The target is a DUF1353 domain-containing protein from unclassified Caudoviricetes.

Target sequence: MEEFSFTDIPLDYVITEDKFRFREDYPTPEVTVPKGLVTDGASVPRWLQGLYPAYYKYFPAAAVHDYMYGSGLYERKECDNLFRDNMRYRLKLSWRYWLVMWVFVRLCGSSHFTKRKAEGNVIQKR

Starting binder: MFLEVTEDPEGDVFRITLKEDPDDPKDQLEKLKEALAEIEKKKHHKHHPMRKLVRFVRFFLKELKAKLQ

A model of the two together, with the target as the first chain:
Amino acid sequence: MEEFSFTDIPLDYVITEDKFRFREDYPTPEVTVPKGLVTDGASVPRWLQGLYPAYYKYFPAAAVHDYMYGSGLYERKECDNLFRDNMRYRLKLSWRYWLVMWVFVRLCGSSHFTKRKAEGNVIQKR
Amino acid sequence: MFLEVTEDPEGDVFRITLKEDPDDPKDQLEKLKEALAEIEKKKHHKHHPMRKLVRFVRFFLKELKAKLQ
């Protein structure tokens, strides 16, 4: 996997929507998350976020994952494996985070993927 | 990783940057405390709970306090 460090991730918190939005294009080796992408990083259910309250440690990987799901350009397995590898090798999270999250999306993510692909991504121009 | 938070001049958003570990953790802790106070004021004024933002900031405050012990 290509060396890359998630740094200076530029977001706006949109008060009326209780969601995050990318303030500028954020390039990674695999994809560029476009300016205006609205995400809540919610590839992971709230009960799992409660067990792993460091959800904000893996948020950059979750945001990329959410973008890829909604783009309609990638297979689900490709998205999910990149999610694992971003958490494991780039964010360097402990095995409890990347393994549990990866297993969850692999076993339980099919309906969410179908929904996100059908909805598409929300891109707000400001 | 830690959080920089500022309010946008228009007042519609809070600007957030997720950064690598701070050079001065004590200074960053005080900045996050100030940011949370501003969020709580805005929450009351706008009548909006801002749940995800508050959870985000409180998590980073807890992480940063732990690093300083």
């Amino acid at each position: 996997m290509e060396e890359f460090s998630f740094t200076d991730i530029p977001l706006d918190y949109v008060i009326t929507e209780d969601k995050f939005r990318f303030r500028e294009d954020y390039p990674t080796p695999e994809v560029t998350v476009p300016k205006g992408l609205v995400t809540d990083g919610a590839s992971v259910p709230r009960w799992l976020q409660g067990l792993y309250p460091a959800y904000y440690k893996y948020f950059p990987a979750a945001a990329v994952h959410d973008y890829m799901y909604g783009s309609g350009l990638y297979e689900r397995k490709e998205c999910d494996n990149l999610f694992r590898d971003n958490m494991r090798y780039r964010l360097k999270l402990s095995w409890r985070y990347w393994l549990v999250m990866w297993v969850f999306v692999r076993l339980c993510g099919s309906s969410h993927f179908t929904k996100r692909k059908a909805e598409g991504n929300v891109i707000q121009k400001r | 990783m830690f959080l920089e938070v500022t309010e946008d001049p228009e007042g519609d958003v809070f600007r957030i940057t997720l950064k690598e570990d701070p050079d001065d953790p004590k200074d960053q802790l005080e900045k996050l405390k100030e940011a949370l106070a501003e969020i709580e004021k805005k929450k009351h004024h706008k009548h909006h709970p801002m749940r995800k933002l508050v959870r985000f900031v409180r998590f980073f405050l807890k992480e940063l306090k732990a690093k300083l012990q």

All structures and binding outcomes here are computed predictions, and none comes from an assay.

## Step 1: The binding strand

What does R15H/L18I do in the binder's second strand?

Prediction: Binding is improved, and this becomes the working design. Binder Arg15 sits near the target's like-charged Arg23; histidine keeps the packing, probably eases the repulsion, and hydrogen-bonds to target Asp12. Ile18, like leucine, pairs with the target's backbone and rests against its Ile9, Leu11 and Phe59. Either swap could account for the gain.

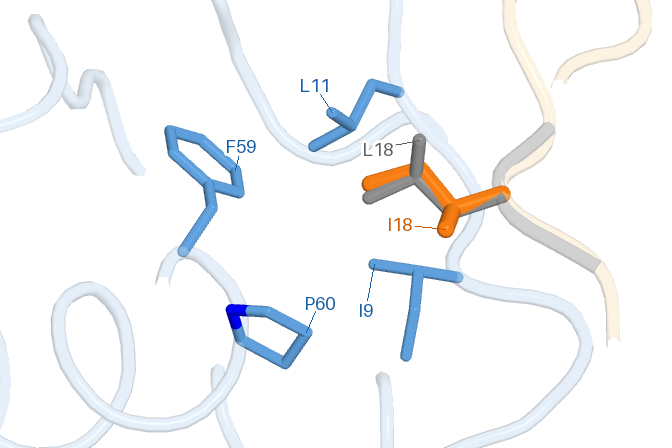
L18I beside target Ile9, Leu11, Phe59 and Pro60, with the old side chain gray, the new one orange and target residues blue. These views use one predicted model apiece and draw its polar contacts as dashes; the text counts only contacts that most of the models share.

## Step 2: Charges on the second helix

How does the binder's second helix take K52R/L53E/E63Q?

Prediction: The combination is strongly deleterious. Position 52 trades target Asp18 for Tyr55, and position 63 loses its salt bridge to target Lys57. Replacing Leu53 with glutamate puts a charge against the target's Tyr13 and Phe20 rings, a likely cost because it is partly shielded from water.

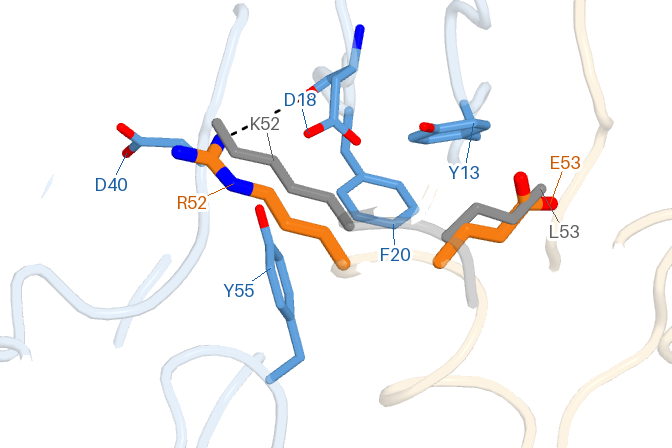
K52R and L53E near target Tyr13, Asp18, Phe20 and Tyr55.

## Step 3: A smaller strand residue

Does I16V, midway along the strand, matter?

Prediction: Binding is essentially unchanged, so Ile16 stays. Valine keeps the backbone bond to target Leu11 but gives up packing on Leu11 and Phe20 and a bond to Arg23. Binder Leu53 now reaches target Phe20, perhaps compensating.

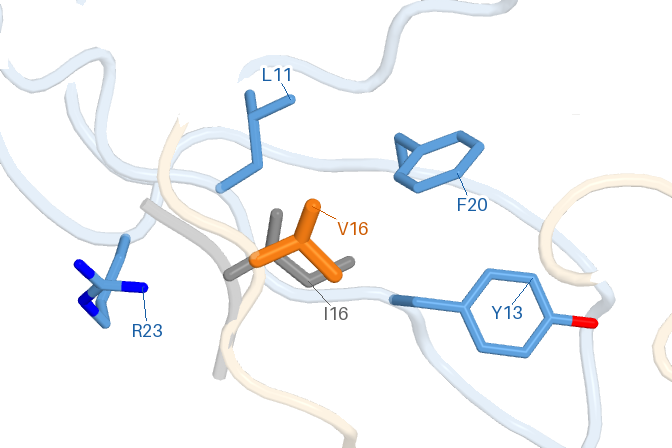
I16V with target Leu11, Tyr13, Phe20 and Arg23.

## Step 4: Loop, strand and helix

What about D12E/I16V/F59M, spanning the binder's loop, strand and second helix?

Prediction: The set is neutral and is not kept. Glu12 preserves aspartate's backbone bond to target Ile15, and Val16 behaves as before. Methionine, still hydrophobic, retains Phe59's contact with target Tyr56 while exchanging Ala54 and Lys57 for Pro53.

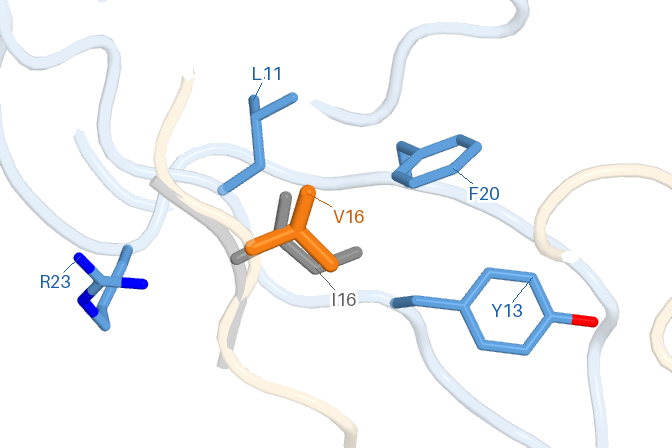
I16V among target Leu11, Tyr13, Phe20 and Arg23.

## Step 5: Leucines on the strand

How does D12E/F14L/K19L fare, in and just before the strand?

Prediction: Binding is reduced. Glu12 only grazes the target here, and Leu19 cannot make lysine's salt bridge to target Asp8. Leu14 meets target Tyr13 and Ile15 as phenylalanine does, but with less surface. Any of these could contribute.

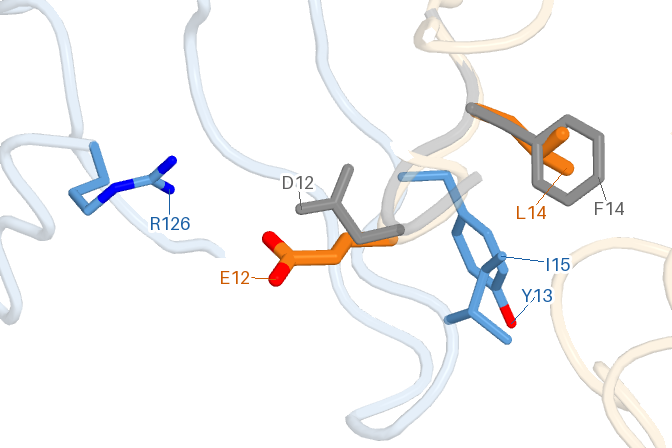
F14L and D12E near target Tyr13, Ile15 and Arg126.

## Step 6: An amide at position 53

What follows from D12E/K42R/L53Q, in the loop and both helices?

Prediction: Binding is sharply reduced. Glu12 keeps its backbone bond, and Arg42 lies against target Ile15 as lysine does. Gln53 adds hydrogen bonds to target Asp18 and Tyr55, but binder Met50 leaves target Tyr13 and binder Lys52 loses its bond to target Asp18. As in step 2, a polar residue at 53 may disturb a hydrophobic patch.

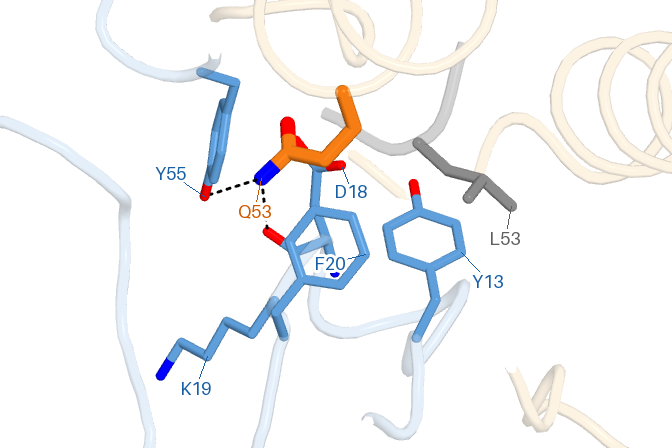
L53Q with target Tyr13, Asp18, Phe20 and Tyr55.

## Step 7: The loop acid alone

What does D12E do by itself?

Prediction: This loop swap is neutral, and Asp12 stays. Both acids bond to target Ile15 through the backbone, which needs no particular side-chain length. The losses in steps 5 and 6 therefore probably involve the other swaps.

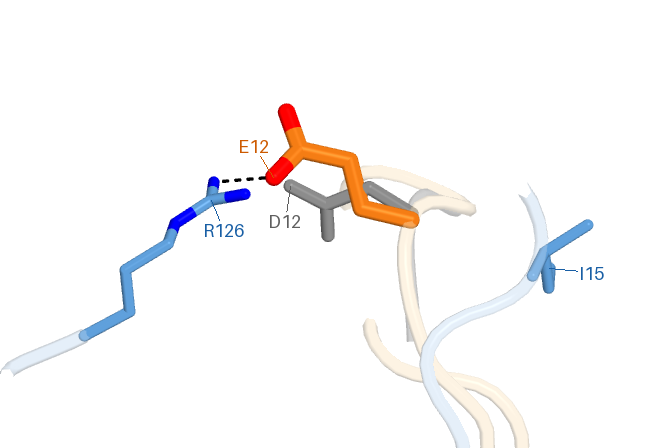
D12E near target Ile15 and Arg126.

## Step 8: Isoleucines in the helix

How does the second helix respond to K52I/F56I?

Prediction: The pair is deleterious. Ile52 keeps lysine's contacts with target Asp18 and adds Phe20, but offers the acid no positive charge. Ile56 still meets target Phe20 and Tyr56, while losing the phenylalanine's reach to target Phe59. Salt bridges gained at target Arg126 accompany others lost at Asp8 and Lys57.

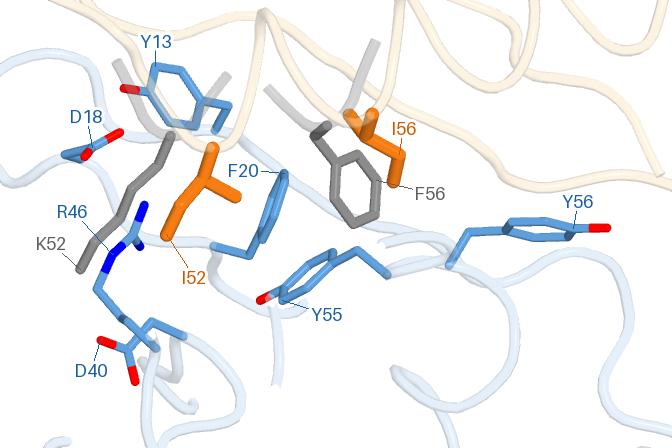
K52I and F56I near target Asp18, Phe20, Tyr55 and Tyr56.

## Step 9: Revisiting the strand

What happens with H15R/I18L/R51H, the original strand plus a second-helix swap?

Prediction: Binding is reduced. Arg15 again faces target Arg23 and lacks histidine's bond to target Asp12, while Leu18 loses packing on target Leu11 and Phe59. His51 gains a backbone bond to target Asp18, which arginine only brushes. The result agrees with step 1, though His51 complicates the comparison.

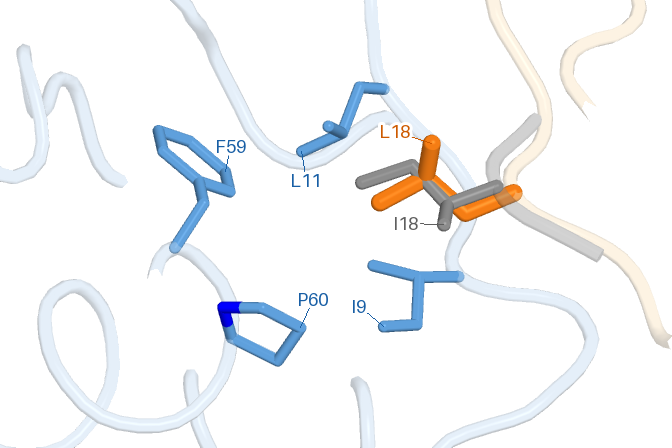
I18L beside target Ile9, Leu11, Phe59 and Pro60.

## Step 10: The start of the second helix

Does P49K/K52R shift the balance?

Prediction: Binding is about the same, and neither swap is kept. Loop position 49 has no lasting target contact either way. In the helix, Arg52 adds a salt bridge to target Asp18 and touches Asp40 and Tyr55. These extra contacts bring no clear predicted benefit.

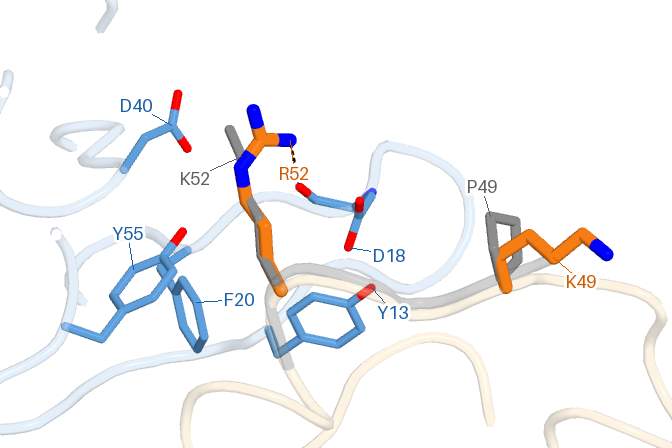
K52R and P49K, with target Asp18, Asp40 and Tyr55.

## Step 11: Two phenylalanines

What comes of G11I/F14K/F59N, in the loop, strand and second helix?

Prediction: The trio is strongly deleterious. Position 11 stays peripheral. Lys14 retains its backbone bond to target Tyr13 but stops packing against it. Asn59 bonds to target Tyr55's backbone and stays on Tyr56, leaving Ala54 and Lys57. Replacing two rings with polar groups plausibly costs hydrophobic burial.

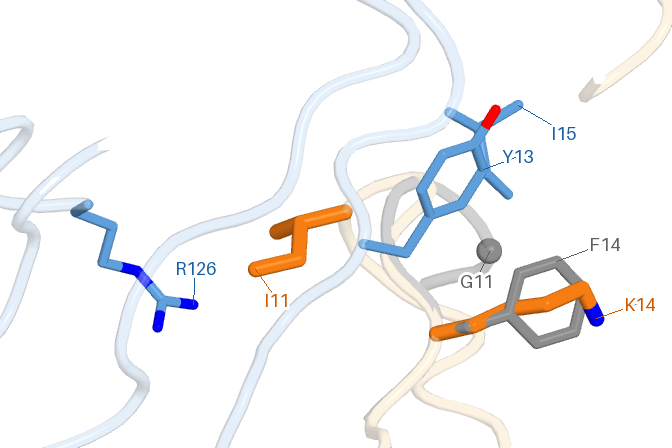
F14K and G11I near target Tyr13, Ile15 and Arg126.

## Step 12: Polarity along the strand

How does the strand handle I16S/T17I/K19L?

Prediction: Binding is greatly reduced. Small, polar Ser16 stays with target Leu11 but leaves Phe20. Ile17 gains contact with target Pro10 but lacks threonine's hydroxyl for bonding to Arg23, and Leu19 again forfeits the salt bridge to target Asp8. The swaps seem to mismatch polar and oily partners.

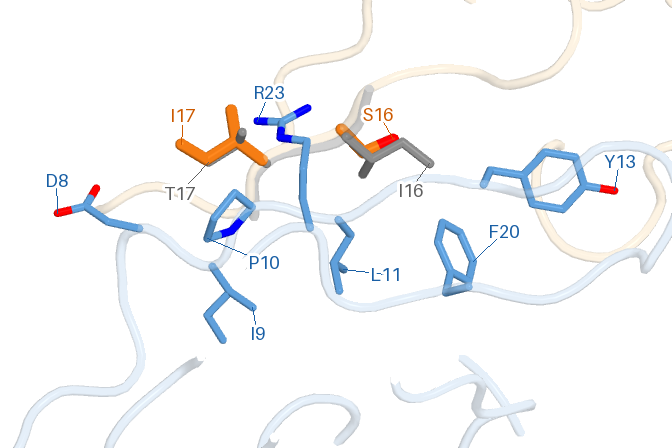
I16S and T17I along target Asp8, Pro10, Leu11, Phe20 and Arg23.

## Step 13: A ring at position 53

What is the effect of E34K/K52R/L53F, across both helices?

Prediction: The combination is beneficial and becomes the working design. Position 34 makes no stable target contact before or after. Arg52 forms a salt bridge with target Asp18 and a hydrogen bond with Tyr55. Phe53 spans target Tyr13 and Phe20, where leucine reaches only Tyr13. Given step 10, this aromatic packing is the likeliest contributor, although it is never tested alone.

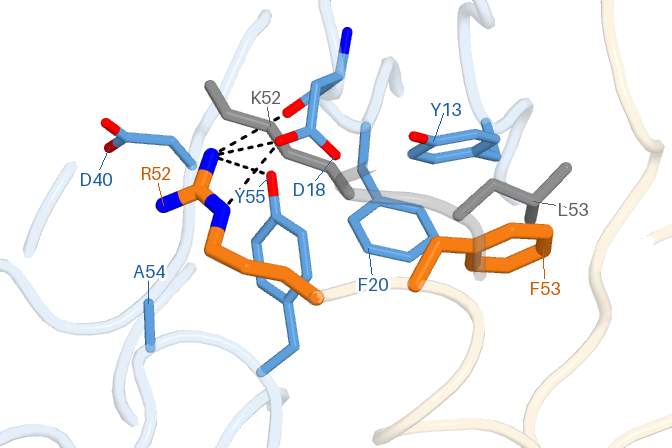
K52R and L53F with target Tyr13, Asp18, Phe20 and Tyr55.

## Step 14: A ring at position 52

What does R52Y do next door?

Prediction: Binding is reduced, so Arg52 stays. Tyrosine lies against target Tyr55 and hydrogen-bonds to Gln49, but abandons Asp18. Together with step 8, this suggests that a positive side chain suits the spot.

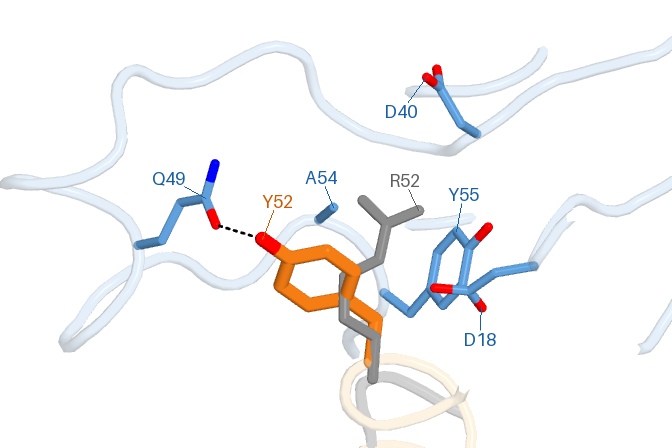
R52Y near target Asp18, Gln49 and Tyr55.

## Step 15: Valine with new neighbors

How does the strand swap I16V fare now?

Prediction: It is beneficial and joins the working design. Valine keeps the backbone bond to target Leu11, drops the Leu11 packing and Arg23 bond, and reaches target Phe20, which Ile16 no longer touches. The swap is neutral in step 3, so the smaller residue may fit better now that binder Phe53 shares this patch.

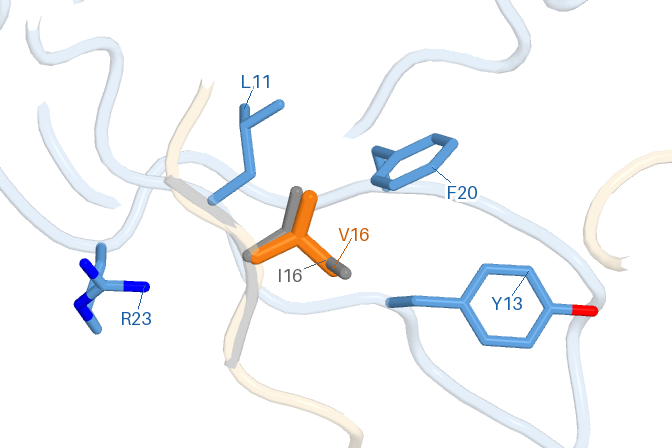
I16V beside target Leu11, Tyr13, Phe20 and Arg23.

## Step 16: The interface margins

What about V13L/D21H/R51E, in the strand, a loop and the second helix?

Prediction: Binding is effectively unchanged, and the swaps are dropped. Leu13 keeps valine's contact with target Asp12 but trades Tyr13 and Val14 for Arg126. Positions 21 and 51 have no persistent target contacts either way, which may explain their tolerance.

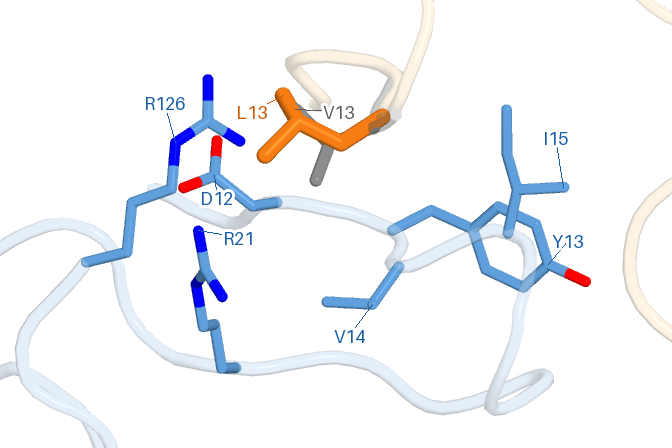
V13L near target Asp12, Tyr13, Val14 and Arg126.

## What the target wants

The best design comes from step 15. It carries R15H/I16V/L18I/E34K/K52R/L53F, has a confidently modelled interface, and is predicted to bind far better than the start.

Final binder: MFLEVTEDPEGDVFHVTIKEDPDDPKDQLEKLKKALAEIEKKKHHKHHPMRRFVRFVRFFLKELKAKLQ

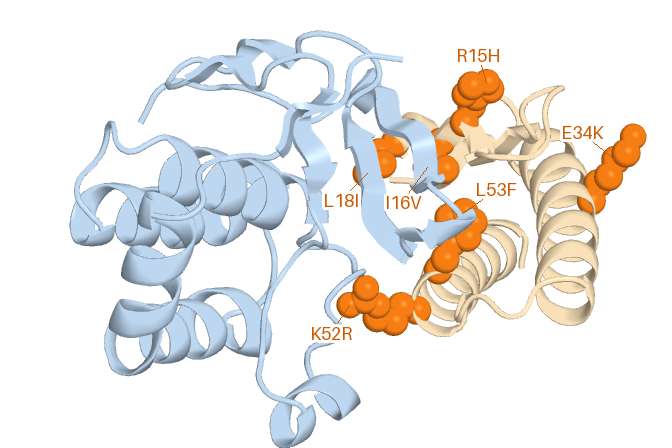
The final complex, with the target pale blue, the binder pale orange and side chains that differ from the start as orange spheres.

The predictions favor a binder whose residues 12 to 18 pair with the target's backbone from Asp8 to Ile15. Hydrophobic Phe14, Val16 and Ile18 cover target Tyr13, Ile15, Phe20, Ile9 and Leu11. Between and after them, polar His15, Thr17 and Lys19 meet target Asp12, Arg23 and Asp8, respectively.

On the binder's second helix, they favor a positive residue at 52 for target Asp18, and phenylalanines at 53 and 56 for the aromatic patch around target Phe20. Binder position 59 appears to accept phenylalanine or methionine against target Tyr56.

The changes to avoid are polar residues at binder positions 14, 16 and 53, and loss of the positive charge at 19 or 52. Most of that evidence comes from combined swaps, and only the preferences for arginine over tyrosine at 52 and valine over isoleucine at 16 are isolated. Valine's predicted advantage appears only once the helices have changed, so strand and helix are best judged together.